Designing a nanobody against PhoB

The target is the phosphate regulon transcriptional regulatory protein PhoB from Eubacteriales, possibly a single domain of it.

Target sequence: MVGMQAIPLSEKEFGVLYLLYTHPDVPFTKEQIYEAVWRAPSNHCLHAVENTVFQIRRRLRPHAGGHDFIRTVVGLGYQFNPG

Starting nanobody, numbered sequentially along the chain: QVQLVESGGGPVEAGGSLRLSCAASGRTDSIQAMAWFRQAPGKEREFLSVLLWKIGVLSIADSVKGRFTMSRDPAKITVYLQMNGLKPEDTAVYYCAATTRRPLPRLTGVSDADDWGQGTQVTVSS

Predicted complex (target, then binder):
């Protein structure tokens, strides 16, 4: 985020980013993200988290000079990437 | 502790516009998110919008999407709520809120904000 422009996200997109942003030292599993943001057991609906992260990345990257605020942690899930 | 001061409320005719401001002071380096809520007479406080301070992303409640927008001015440590197409049902006290370093996991709950402004009255007449 470099300019004054605020970038709207959906409720779930905002929730995922907010979870990671406020706990930047914690790599979260997809299950943990689902349960925290959807407030329900994941029941193996992990594609919802993956799709949400995809949309966050797509919406933010043009406004962040190509920086990705979400790091994929291979074999685990996602973590906030401050840059 | 963050101090929040809302302004810009007042009477307005239906269909009109207002821009609310909320200036933050005090321990502003600790702000994680800032938000707008409103409370109409006899109703519970309603979430309107929230913005992540350092990265400038936001979410707006479906009930006001398309009519209300939120923005910020980092130099003034101020957030704004632009309200267009106002209706009598938008009559309420509008509150600014902030969360700091350890926000609760519930992003939209009233109890999750650490600091609140005193509110500014918006009254929409027909």
């Amino acid at each position: 985020m470099v300019g004054m422009q605020a970038i709207p996200l959906s409720e779930k997109e905002f929730g995922v980013l907010y979870l990671l942003y406020t706990h930047p030292d914690v790599p979260f599993t997809k299950e943990q993200i689902y349960e925290a943001v959807w407030r329900a057991p994941s029941n193996h609906c992990l594609h919802a988290v993956e799709n949400t992260v995809f949309q966050i990345r797509r919406r933010l990257r043009p406004h962040a000079g190509g920086h990705d605020f979400i790091r994929t942690v291979v074999g685990l899930g996602y973590q906030f990437n401050p840059g | 502790q963050v101090q929040l001061v809302e302004s810009g409320g007042g009477p307005v005719e239906a269909g009109g516009s207002l821009r609310l401001s909320c200036a933050a002071s005090g321990r502003t380096d600790s702000i994680q998110a800032m938000a707008w809520f409103r409370q109409a007479p006899g109703k519970e406080r309603e979430f309107l919008s929230v913005l992540l301070w350092k990265i400038g992303v936001l979410s707006i409640a479906d009930s006001v999407k398309g009519r209300f927008t939120m923005s910020r001015d980092p130099a003034k440590i101020t957030v704004y709520l632009q309200m267009n197409g106002l209706k009598p049902e938008d009559t309420a006290v509008y509150y600014c809120a902030a969360t700091t370093r350890r926000p609760l996991p519930r992003l939209t709950g009233v109890s999750d904000a650490d600091d609140w402004g005193q509110g500014t009255q918006v009254t929409v007449s027909s």

All structures and binding changes described here are computed predictions, not measurements.

Problem: What does L107I in the binder's CDR3 do?

Solution: It leaves predicted binding about the same, so the starting sequence remains the working design. Leucine rests against the target's F14, G15 and Y18, while isoleucine keeps only Y18. The exact fit here seems to matter little.

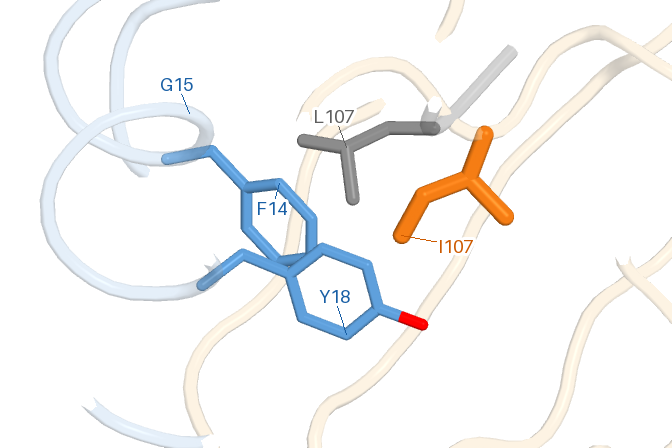
Binder substitution L107I beside target F14, G15 and Y18, with the old side chain gray, the new one orange and target residues blue. Here and below, any dashes link polar atoms that lie close in one sampled model; some don't hold up in repeat predictions, and the text doesn't count them.

Problem: How does the binder fare with K54F, I55L, P103N and R106D together?

Solution: It comes out about level in the prediction, and none of these is kept. D106 replaces a like-charge pairing with a salt bridge to target R39, and L55 adds target F80 to its neighbors. However, F54 loses the backbone hydrogen bond to target Y21, N103 gives up target T22, and binder L52 loses target L17. Gains and losses may cancel.

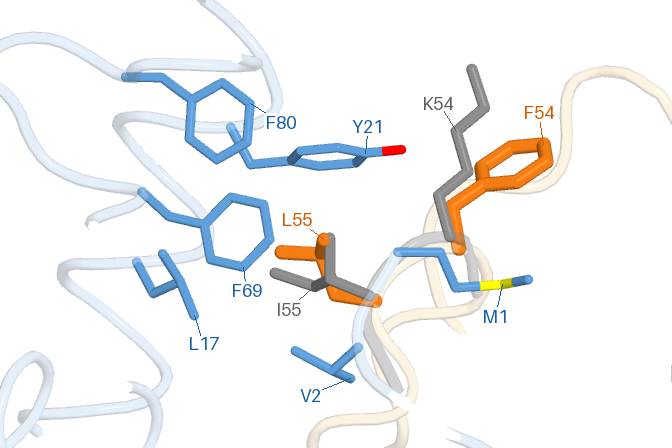
Binder I55L and K54F with target L17, Y21, F69 and F80.

Problem: What follows from L51K and L52R in the binder's CDR2?

Solution: The pair is predicted to weaken binding greatly and is dropped. L51 only grazes target A6, but L52 nestles among target F14, L17, Y18 and Y21. The variant cannot be placed reliably, so its contacts are unknown. Burying a charge in that hydrophobic patch is a plausible cost, though neither substitution is tested alone.

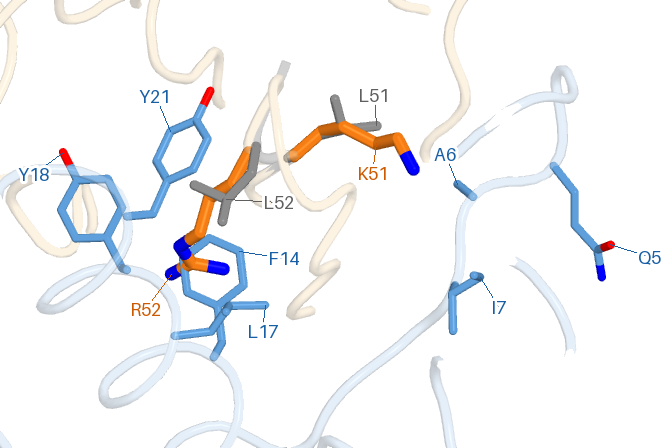
Binder L52R and L51K, overlaid on the earlier design's pose, with target A6, F14, L17, Y18 and Y21.

Problem: And if the binder takes L58E?

Solution: This is predicted to boost binding, and E58 enters the working design. Like leucine, glutamate lies against target A6 and P8 and pairs its backbone with the target's strand at I7 and L9. The difference appears in the binder's framework, where M70 gains hydrogen bonds to target Q5 and A6, and R72 to target M4. The strand pairing seems to extend, although the contacts do not show why glutamate encourages this.

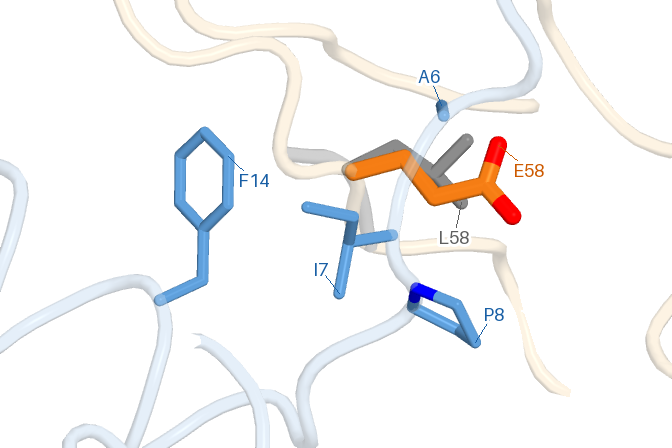
Binder L58E next to target A6, I7, P8 and F14.

Problem: What comes of combining A33Q, L52G, G56F and E58N in the binder?

Solution: The variant comes out far behind in the prediction and is set aside. Q33 reaches target F14 and Y18, and F56 meets target M4, Q5 and A6. But G52 gives up leucine's hydrophobic packing, N58 loses target P8, and binder M70 loses its hydrogen bonds. An emptied patch and a disturbed strand pairing could both contribute.

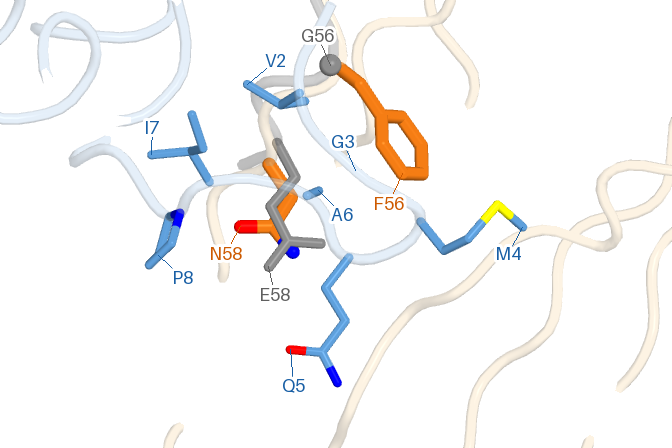
Binder E58N and G56F along target residues V2 to P8.

Problem: How about G56R, V57I, L104D and P105T in the binder?

Solution: These are expected to reduce affinity sharply, so the working design stands. Beforehand, G56 pairs with the backbone of target I7, V57 fits among target L9, F14, L17 and L60, L104 brushes target Y18, and P105 touches target A36. Afterward, no dependable arrangement emerges. Crowding at binder positions 56 and 57 is one possible cause.

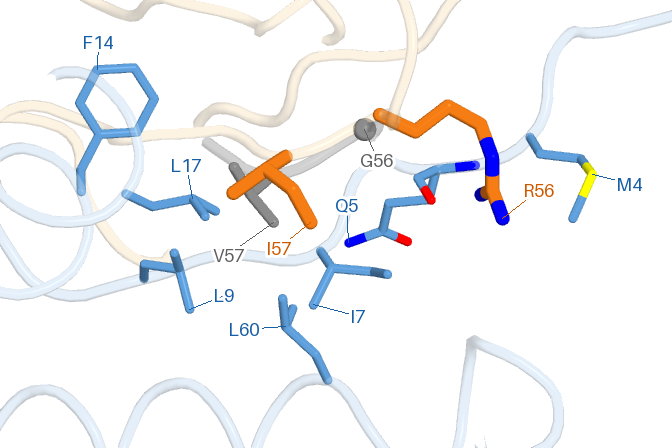
Binder V57I and G56R with target I7, L9, F14, L17 and L60.

Problem: What happens when the binder carries I55R and E58K?

Solution: It is predicted to bind much more weakly, and both are discarded. In the working design, I55 sits among target L17, Y21, F69 and F80, while E58 runs along the target's strand. The variant's placement is uncertain. Arginine probably suits that oily pocket poorly, but the charge reversal at binder position 58 may also count.

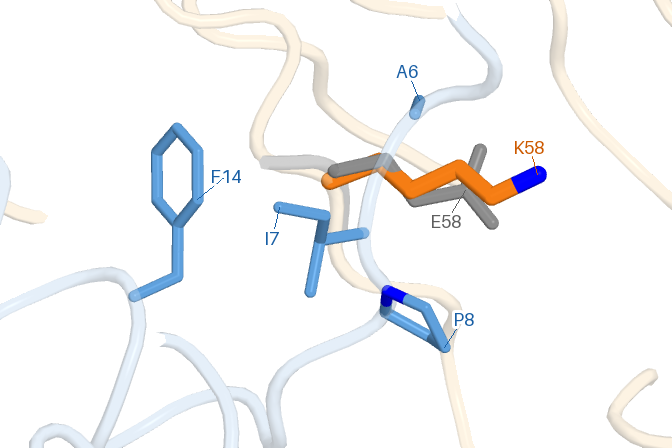
Binder E58K near target A6, I7, P8 and F14.

Problem: What does the binder substitution G56F do alone?

Solution: It is predicted to diminish binding greatly, so glycine stays. Phenylalanine keeps the backbone bond to target I7 and adds contact with target M4, Q5 and A6. Yet the hydrogen bonds from binder M70 to target Q5 and from binder R72 to target M4 disappear. Glycine likely leaves room for this target segment to lie against the framework.

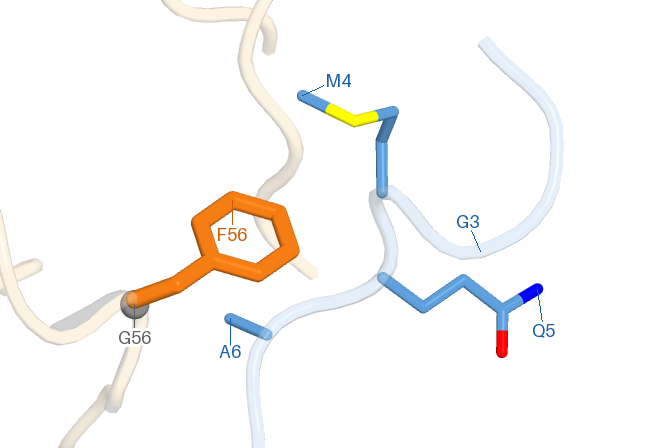
Binder G56F beside target G3, M4, Q5 and A6.

Problem: What is the effect of Q32Y in the binder's CDR1?

Solution: Expected affinity hardly moves, and this step is not carried forward. Tyrosine retains glutamine's contact with target T22 and adds packing and a backbone hydrogen bond to target Y21. Meanwhile binder R102 loses target H23, which may offset the gain.

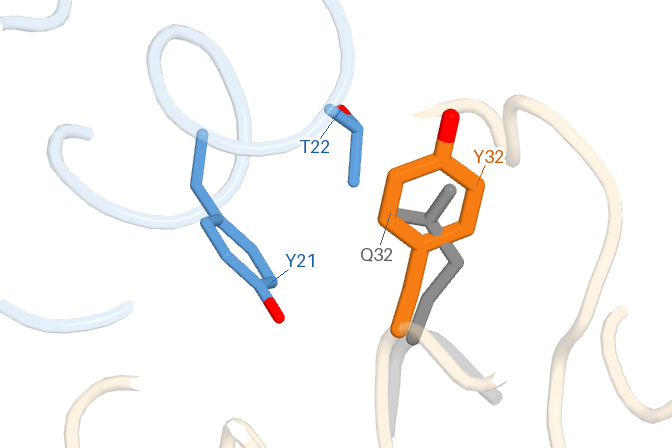
Binder Q32Y with target Y21 and T22.

Problem: Where do I55Y and P103S leave the binder?

Solution: It comes out far behind in the prediction, and neither is retained. Y55 still touches target Y21, F69 and F80 but loses L17, and nearby binder V57 loses target F14. S103 trades proline's packing against target Y18 and T22 for a glancing contact with H23. Tyrosine may be too bulky for the pocket, though the loss of proline could share the blame.

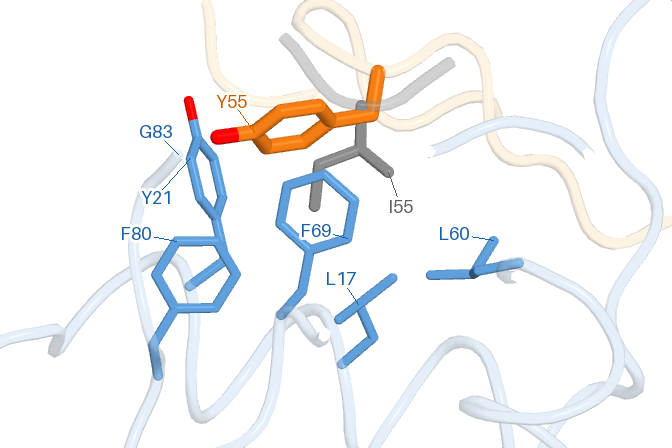
Binder I55Y among target L17, Y21, L60, F69 and F80.

Problem: What if the binder receives Q32Y, L52M, T100S and L107F?

Solution: The set is predicted to strengthen binding, and all four join the working design. M52 covers target F14, L17, Y18 and Y21 as leucine does, and Y32 again bonds to target Y21 through its backbone. Binder position 100 has no stable contact before or after, and F107 loses leucine's hold on target F14 and Y18. Flexible methionine may fit the patch more comfortably, but the contacts do not explain the gain, and Q32Y alone is neutral.

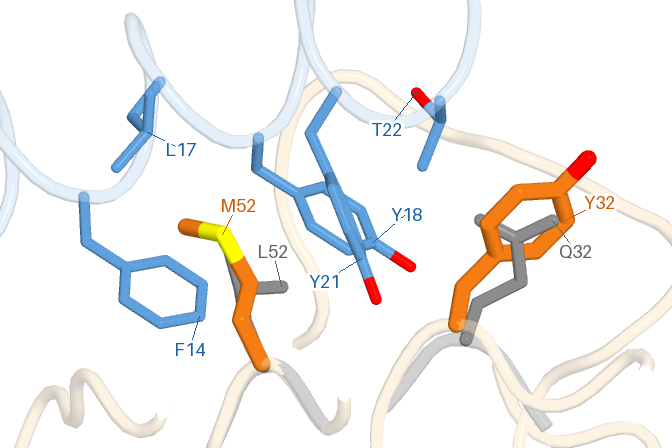
Binder L52M and Q32Y with target F14, L17, Y18, Y21 and T22.

Problem: How does the binder respond to L51Y?

Solution: The substitution is expected to reduce affinity, so leucine remains. Tyrosine turns a faint contact with target A6 into a firm one, but binder Y32 and K54 lose their backbone bonds to target Y21, and binder A33 loses target Y18. The larger side chain may shift both CDR1 and CDR2.

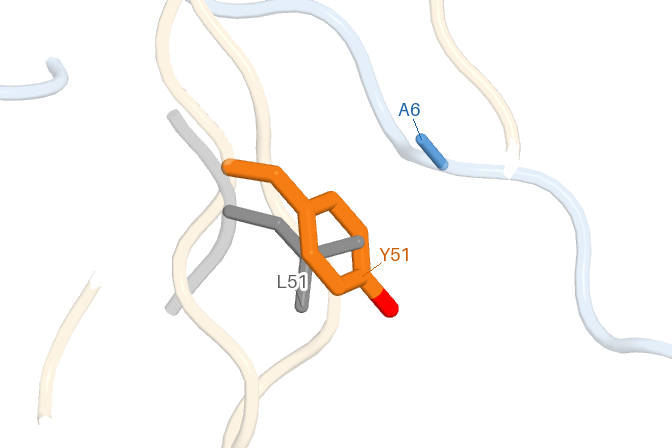
Binder L51Y next to target A6.

Problem: What do Y32M and G56K do to the binder?

Solution: It is predicted to bind far more weakly, and the pair is dropped. M32 keeps tyrosine's contacts. K56 holds the backbone bond to target I7, lies along target G3 to A6, and hydrogen bonds to the backbone of target V2 and G3. These added contacts do not account for the result, though the outcome of G56F casts suspicion on replacing glycine.

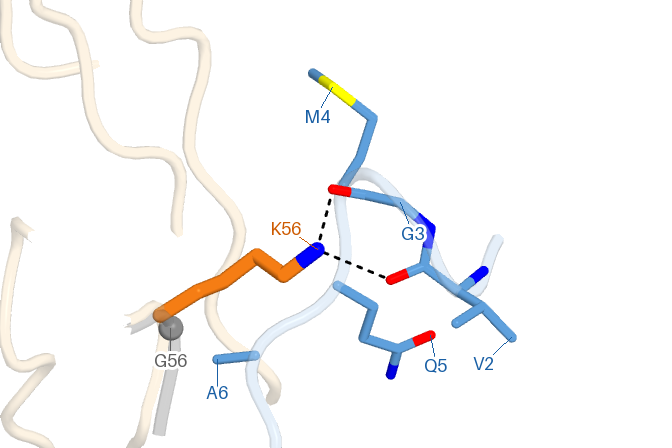
Binder G56K along target residues V2 to A6.

Problem: What about V50H in the binder?

Solution: This step is predicted to weaken binding, and valine is kept. Both side chains touch target F14, and binder S59 even gains a hydrogen bond to the backbone of target L9. No lost contact explains the decline, but polar histidine may be a poorer partner for the phenyl ring.

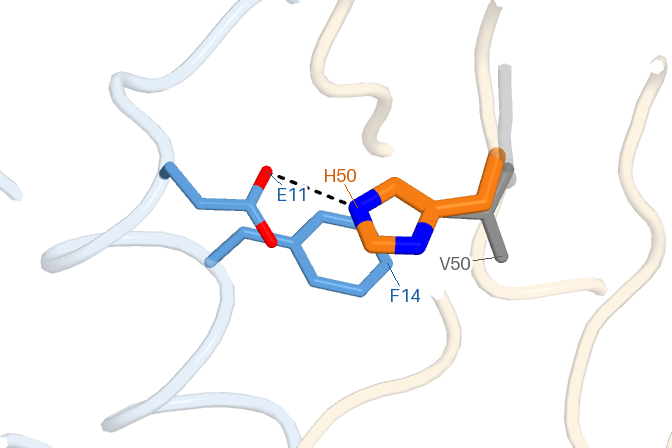
Binder V50H with target E11 and F14.

Problem: What does S59L change for the binder?

Solution: It is expected to enhance affinity and becomes part of the working design. Serine touches only target F14, whereas leucine also reaches target E11. Binder F107 picks up target G15, while binder A33 loses target Y18. A larger nonpolar side chain probably covers more of this end of the target's helix.

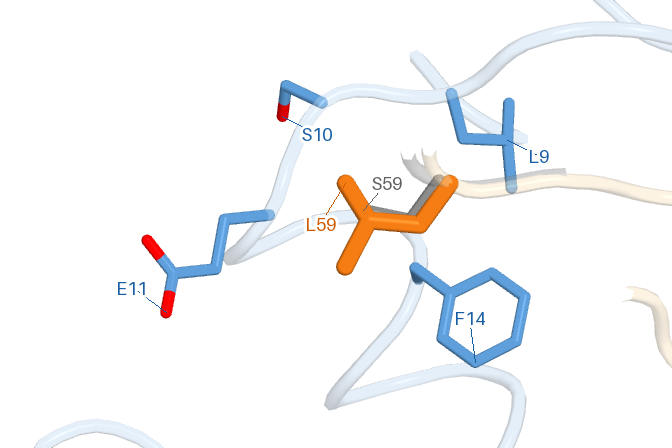
Binder S59L beside target L9, S10, E11 and F14.

Problem: What results from G56D in the binder?

Solution: This substitution is predicted to diminish binding, and the working design keeps its glycine. Aspartate preserves the backbone bond to target I7 and touches target A6, while binder A33 and T69 pick up target Y18 and Q5, respectively. As with G56F, however, the hydrogen bonds from binder M70 to target Q5 and from binder R72 to target M4 are lost. Even a short side chain seems to disturb how the target meets the framework.

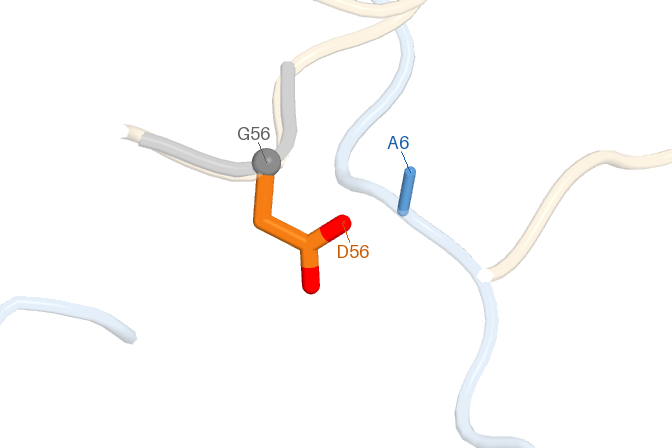
Binder G56D next to target A6.

Problem: How do I31N and L59F affect the binder?

Solution: The variant comes out ahead in the prediction, and both are adopted. Where I31 only skims target Y21, N31 rests against it and hydrogen bonds to its backbone. F59 adds target S10 to E11 and F14. Binder A33 regains target Y18 and binder F107 reaches target E11, though binder Y32 loses target T22. Either substitution, or both, could supply the gain.

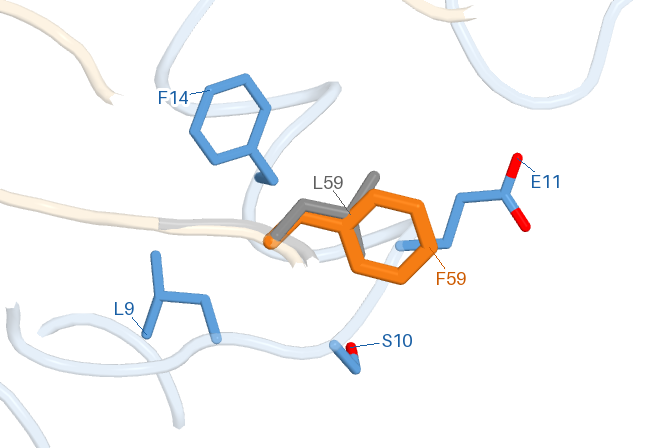
Binder L59F beside target L9, S10, E11 and F14.

This last working design is the best overall. It carries I31N, Q32Y, L52M, L58E, S59F, T100S and L107F, and it is predicted to bind far more tightly than the starting nanobody, with a confidently modelled interface.

Final nanobody: QVQLVESGGGPVEAGGSLRLSCAASGRTDSNYAMAWFRQAPGKEREFLSVLMWKIGVEFIADSVKGRFTMSRDPAKITVYLQMNGLKPEDTAVYYCAATSRRPLPRFTGVSDADDWGQGTQVTVSS

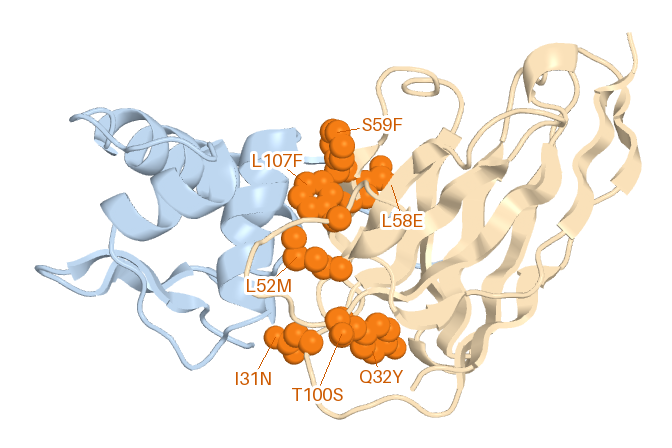
The whole final complex, with the target pale blue, the binder pale orange and the side chains that differ from the start shown as orange spheres.

Against this target, the predictions favor a binder whose CDR2 combines hydrophobic packing with strand pairing. Nonpolar, nonaromatic side chains suit the core: binder V50 against target F14, methionine or leucine at binder position 52 among target F14, L17, Y18 and Y21, isoleucine or perhaps leucine at 55 beside target F69 and F80, and valine at 57 near target L9 and L60. Binder G56 and E58 pair with the target's strand at I7 and L9, and they appear to let the framework bond to target M4 through A6. Binder position 59 does better with leucine or phenylalanine than with serine over target E11 and F14. Hydrogen bonds from CDR1 to target Y21 accompany the best designs, though no step shows a benefit from them alone.

The predictions disfavor every tested replacement of binder G56, even those that add contacts, along with histidine at binder position 50 and tyrosine at 51. Arginine or glycine at 52 and arginine or tyrosine at 55 also look worth avoiding, although each is seen only alongside other substitutions.